# Mutating a minibinder against NAD(P)H-hydrate epimerase

The target is NAD(P)H-hydrate epimerase from Eubacteriales, possibly a single domain of it.

Target sequence: MLKFVTCGQMKILERRANQAGLSYYQMMENAGTAAAEIICEKMPSSLAGMKVLLFCGKGNNGGDGFVVARKLMEQGAAITLALVDGRPVTKDAVTNFDLVKQKSQIIDMTKTDMPFVDVNGRQDLMVDAIYGTGFHGQLNCRAIRAASFINQFKGKIQIASLDIPSGLGGDAVRKSQVDLNAVRADYTITFHNKKPIHLQRFAKEYCGELFIVDIGIDEETLW

Starting binder: SRRDERIKRRIRRLRRRLRDGEDLSAREMSDVFGVIQTVEDDDLREELVRLLAQFQDQALARR

Predicted structure:
Amino acid sequence: MLKFVTCGQMKILERRANQAGLSYYQMMENAGTAAAEIICEKMPSSLAGMKVLLFCGKGNNGGDGFVVARKLMEQGAAITLALVDGRPVTKDAVTNFDLVKQKSQIIDMTKTDMPFVDVNGRQDLMVDAIYGTGFHGQLNCRAIRAASFINQFKGKIQIASLDIPSGLGGDAVRKSQVDLNAVRADYTITFHNKKPIHLQRFAKEYCGELFIVDIGIDEETLW
Amino acid sequence: SRRDERIKRRIRRLRRRLRDGEDLSAREMSDVFGVIQTVEDDDLREELVRLLAQFQDQALARR
């Protein structure tokens, strides 16, 4: 059994799981469902009437964010979606965005210079769903604005990151390899297994408490 | 420290085995991971993580 997976190894396992009948769509559903369960456990007794701001990238980490949004909405949360890089572009992310868009306040950060006017200081939870295993390099300007906004509320508003705090490469093993603007979460919910970044002591300040959730991948069959 | 020197020797042996195309057994991988979880020196941890990832890549490529 693998003790951790690199981002490349995670991609291989996901591809093999899909070929074996656990679709990418079902893995996204499992990921967002499990993440929402952790979030509900970390929040006060009821999400009814709570305001949740999710920052979603245009890829599959954003797709996981849309599933989380749907599950929290089912618990009575009021959802705002900040589309950091615009509308989703991957098949499953588009599908899951379409399921929640009519019931959510939507802020497309590519279409405004003042994205946070209506949400400043009023949220009960912020969710970082911008980038996951597909991220490397540096945050773009919109992602820096999102991460900076989130980080201003560290210690005031609960912050959850999906998979990997945005700005950290999943394969990073040195502090010099991370973006200084990276999100600093209270907890991180990673899917299937740890990535190299999650093993690093310096990453604790970004990841907070780490949760590893099952998404249905059977490593024994696929490894 | 003596422990750090033992870890450095283990790293050199792991590099050699990887270069030679050898695999690690499940027990050997678990042992290396145990050292990763307890080693205090950040540079040694970084190198052990990198090496174990490469052995995992090698194993996945053979399936």

All structures and outcomes here are computed predictions, and none has been measured in the lab.

## 1. R50H

Which way does predicted binding move with R50H?

Result: It stays about level. The binder's Arg50, in helix 3, has no steady contact with the target, and histidine only grazes the target's Val173. The starting design stays.

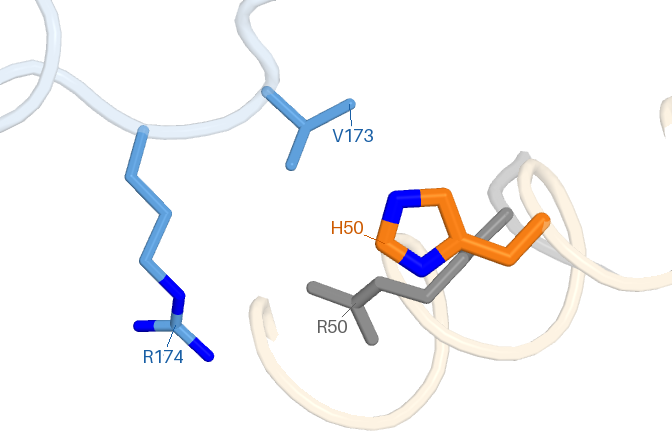
R50H near the target's Val173 and Arg174, with the old side chain gray, the new one orange and target residues blue. Each close-up shows one of several predicted models, with close polar atoms joined by dashes; the description keeps to bonds found in a majority of the models.

## 2. D57E

Is the D57E mutant expected to bind worse?

Result: Yes, worse. Asp57 in helix 3 hydrogen-bonds to the target's Gln9. The longer glutamate keeps that bond and rests against the target's Gln9 and Trp223, but the binder's Gln56 loses its contacts with both while gaining a bond to the target's Lys3 backbone. The extra length may crowd this neighbor, so Asp57 stays.

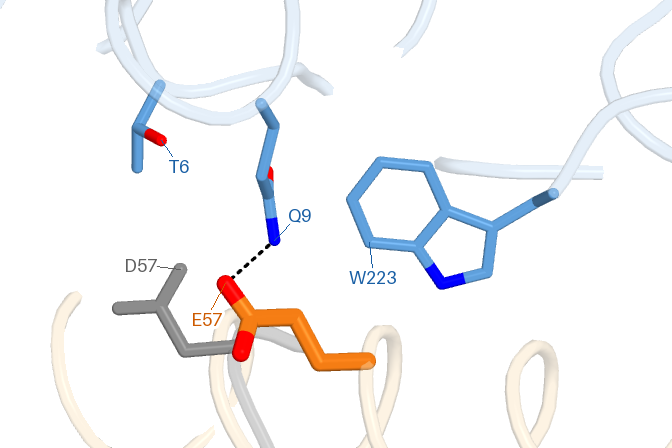
D57E with the target's Thr6, Gln9 and Trp223.

## 3. V49S

Is V49S predicted to be a help, a hindrance or neither?

Result: A major hindrance. Val49 in helix 3 nestles against the target's Phe4, Val173 and Pro196. With small, polar serine, the complex can no longer be modelled with confidence. This patch probably needs a nonpolar partner, and valine is kept.

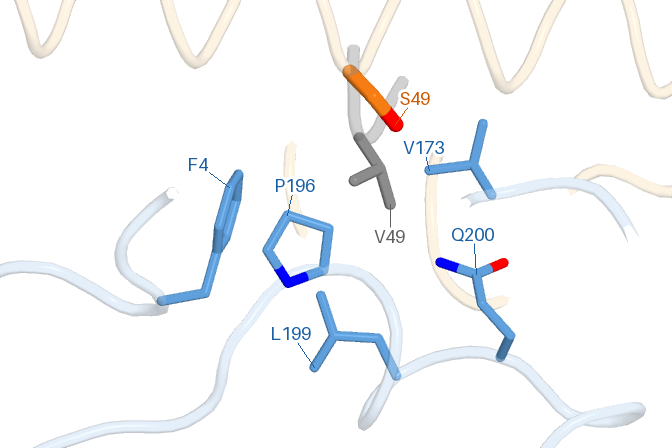
V49S with the target's Phe4, Val173, Pro196, Leu199 and Gln200.

## 4. L60H

How is L60H expected to compare with the best design so far?

Result: Binding is likely impaired. Leu60 in helix 3 leans on the target's Trp223, and its backbone hydrogen-bonds to the target's Arg16. Histidine touches both and bonds to Arg16 through its side chain instead. That polar contact seems a poor trade for leucine's greasy surface, so Leu60 stays.

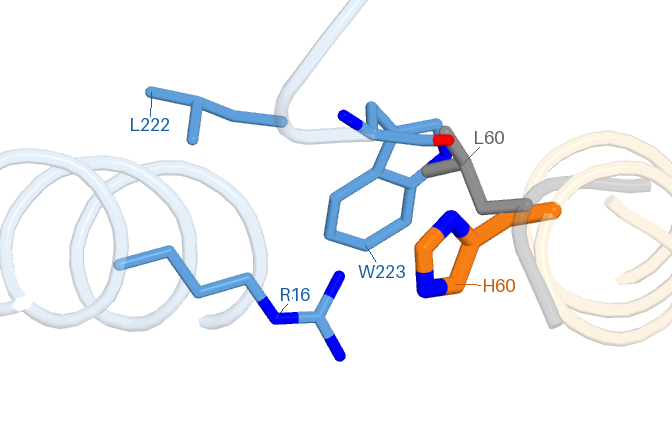
L60H with the target's Arg16, Leu222 and Trp223, the old binder overlaid on the new pose.

## 5. Q37E

Going by the predictions, should Q37E be avoided?

Result: No, it boosts predicted binding. Gln37 in helix 2 has no steady target contact, and glutamate only just reaches the target's Arg201. Attraction between opposite charges may contribute, though so faint a contact cannot settle the reason. This mutant becomes the best design so far.

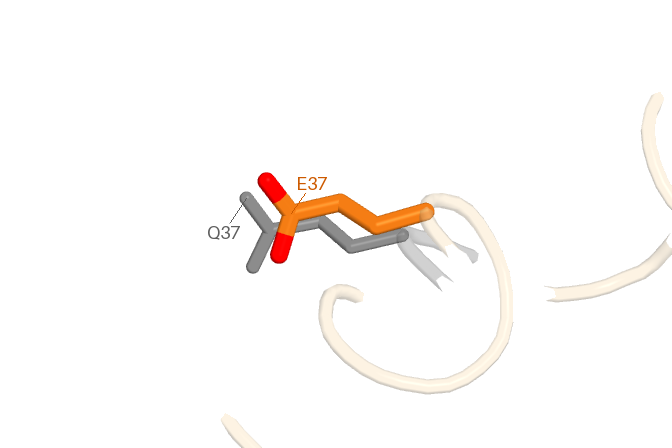
Q37E, with no target residue close enough to be drawn.

## 6. A59F

In which direction does A59F move predicted binding?

Result: Upward. Ala59 in helix 3 hardly reaches the target's Trp223, whereas phenylalanine settles against it, plausibly burying more of the tryptophan's broad ring. The binder's Ser30 and Gln56 also gain hydrogen bonds to the target's Lys3, although Gln56 leaves Trp223. The best design so far now carries Q37E/A59F.

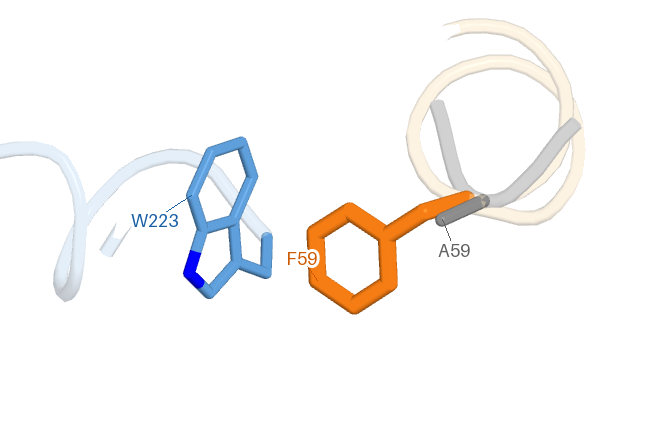
A59F with the target's Trp223.

## 7. T38S

Is the T38S mutant predicted to bind worse?

Result: No, about equally. Threonine and serine at this helix 2 position both just brush the target's Arg201, so the lost methyl group appears to do little. The mutation is not carried forward.

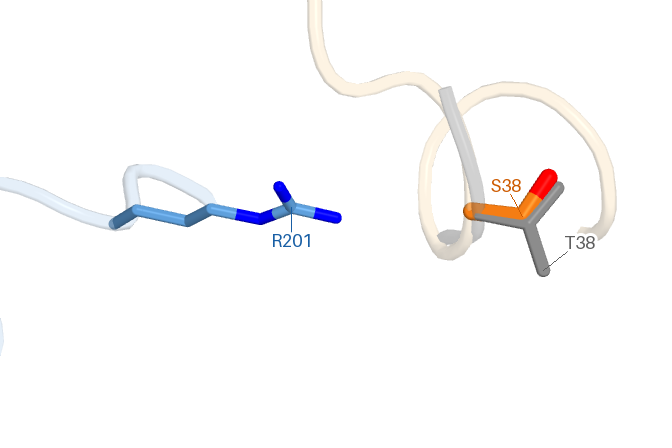
T38S with the target's Arg201.

## 8. L60Q

What is the computed verdict on L60Q: help, hindrance or neither?

Result: A major hindrance. Leu60 now lies against the target's Gln9 as well as Trp223. Glutamine keeps the Trp223 contact, loses the one with Gln9, and bonds to the target's Arg16 through its side chain in place of its backbone. New hydrogen bonds from the binder's Gln56 and Arg63 do not compensate. As with histidine, polarity seems unwelcome here, and leucine stays.

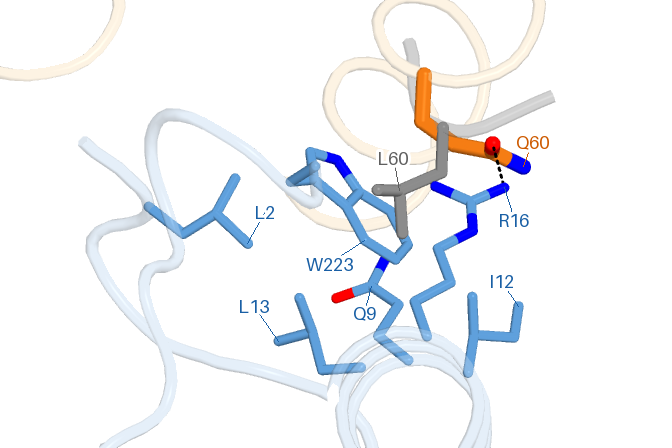
L60Q with the target's Leu2, Gln9, Ile12, Leu13, Arg16 and Trp223.

## 9. F33L

How should we expect F33L to fare against the best design so far?

Result: Binding is likely to be severely impaired. Phe33 in helix 2 spans the target's Lys3, Phe4 and Leu199, while the smaller leucine reaches only the first two. The binder's Val39 and Glu40 also lose contact with the target's Arg201. The ring may help seat this whole side of the binder, and it is kept.

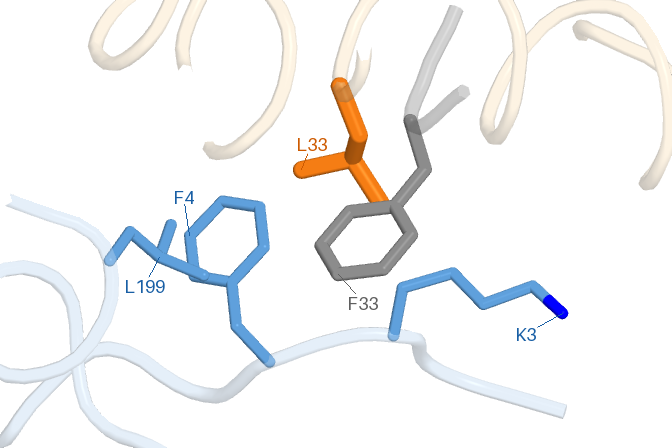
F33L with the target's Lys3, Phe4 and Leu199.

## 10. V49Q

Do the predictions advise against V49Q?

Result: Yes, modelled binding drops sharply. Glutamine gains a hydrogen bond to the target's Gln200 but gives up valine's contacts with the target's Phe4 and Pro196. With both a short and a long polar residue faring badly, nonpolar packing looks like the requirement. Val49 stays.

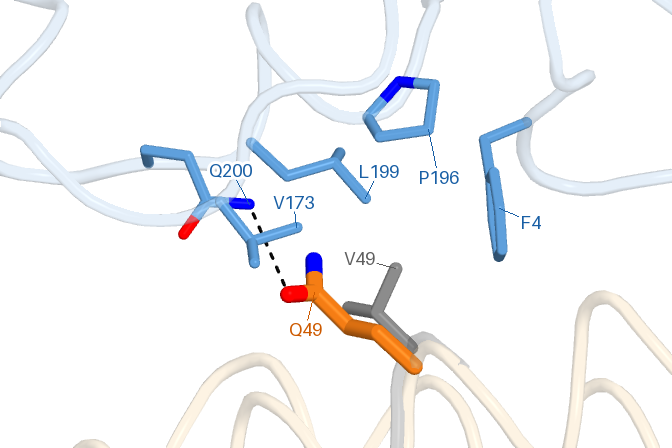
V49Q with the target's Phe4, Val173, Pro196, Leu199 and Gln200.

## 11. F59H

Where does F59H take predicted binding?

Result: Downward. Histidine still lies against the target's Trp223 and adds hydrogen bonds to its side chain and backbone. However, the binder's Ser30 and Gln56 lose the bonds to the target's Lys3 that arrived with Phe59. A large nonpolar ring seems to suit this spot better than a smaller polar one, so Phe59 remains.

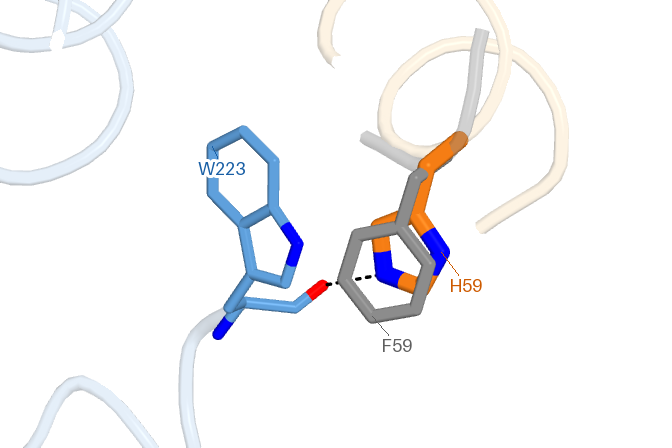
F59H with the target's Trp223.

## 12. R50H

With Q37E/A59F in place, is R50H expected to weaken binding?

Result: No, it comes out about equal. Arg50 now skims the target's Val173, and histidine sits more fully against it. The closer contact brings no clear predicted gain, and Arg50 stays.

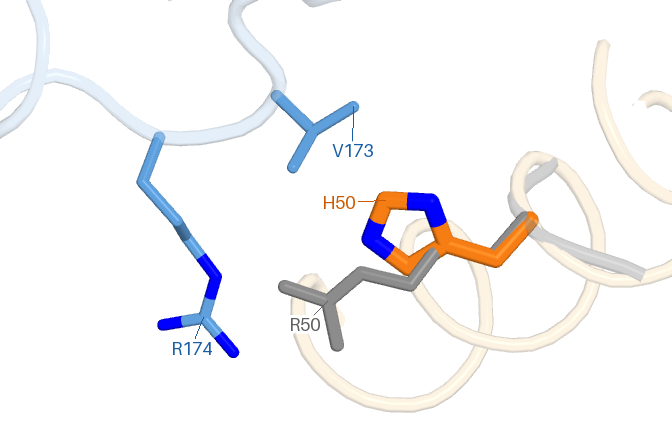
R50H in the Q37E/A59F design, with the target's Val173 and Arg174.

## 13. E46D

Does E46D help or hinder predicted binding, or neither?

Result: Neither, really. Glu46 in helix 3 touches the target's Val173 and forms a salt bridge with the target's Arg174. The shorter aspartate does both too, perhaps because the flexible arginine can meet either acid. Glu46 is retained.

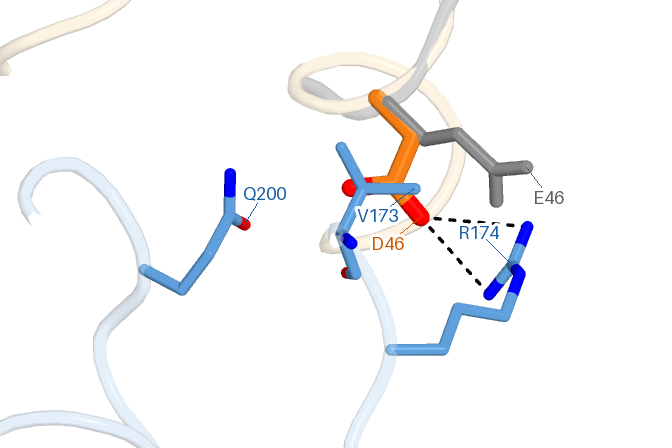
E46D with the target's Val173, Arg174 and Gln200.

## 14. E40L

What is the expected outcome of E40L relative to the best design so far?

Result: Likely comparable binding. Glu40, in the loop between helices 2 and 3, rests against the target's Arg201. With leucine there, the backbone hydrogen-bonds to that arginine and the binder's Asp42 gains a salt bridge with it, possibly covering for the lost acid. The mutation is not kept.

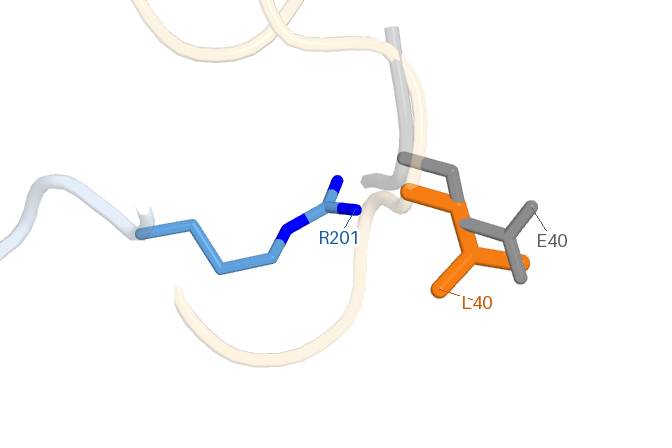
E40L with the target's Arg201.

## 15. R63Y

Is R63Y a mutation to avoid?

Result: Not necessarily; it is predicted to be neutral. Arg63, the binder's last residue, lies against the target's Trp223. Tyrosine does the same and adds a backbone hydrogen bond to the target's Arg16. Either side chain seems able to cover the ring, and Arg63 stays.

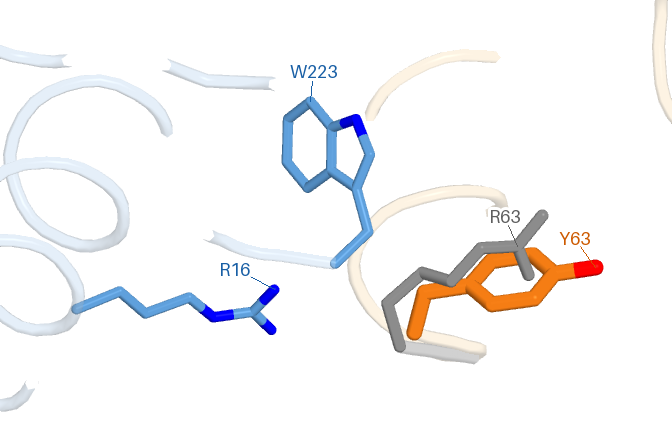
R63Y with the target's Arg16 and Trp223.

## The best design

The best design overall is Q37E/A59F. It is predicted to bind far better than the starting design, and its interface is modelled with confidence.

Final binder: SRRDERIKRRIRRLRRRLRDGEDLSAREMSDVFGVIETVEDDDLREELVRLLAQFQDQFLARR

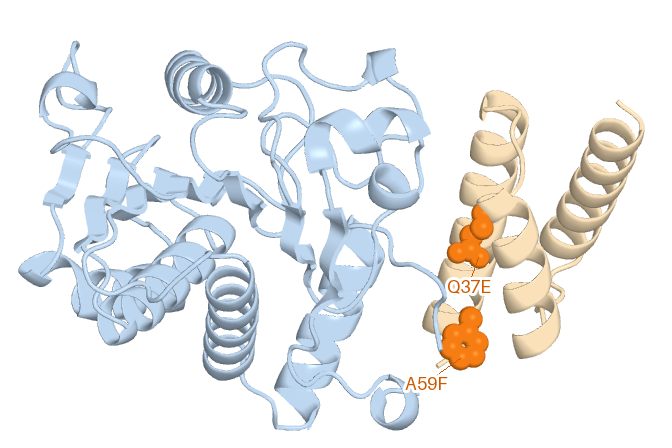
The whole final complex, with the target pale blue, the binder pale orange and the side chains that differ from the start as orange spheres.

## What this target wants from a binder

The predictions favor nonpolar cover for two patches. At the target's Phe4, Pro196 and Leu199, they favor a large ring at binder position 33 and a compact hydrophobic side chain at 49, with the binder's Ile36, Leu52 and Ala53 adding contacts. At the target's Trp223, they favor phenylalanine at binder position 59 and leucine at 60.

Polar contacts surround these patches. The binder's Gln56 hydrogen-bonds to the target's Gln9 and to the backbone of Lys3 and Phe4, while binder position 57 does better with aspartate than glutamate beside Gln9. Either acid serves at binder position 46, opposite the target's Arg174, and glutamate is favored over glutamine at 37, toward the target's Arg201. Binder positions 38, 40, 50 and 63 tolerate the substitutions tried.

The predictions argue against shrinking the binder's Phe33, lengthening its Asp57, or putting polar side chains at positions 49, 59 and 60, even when they bring new hydrogen bonds.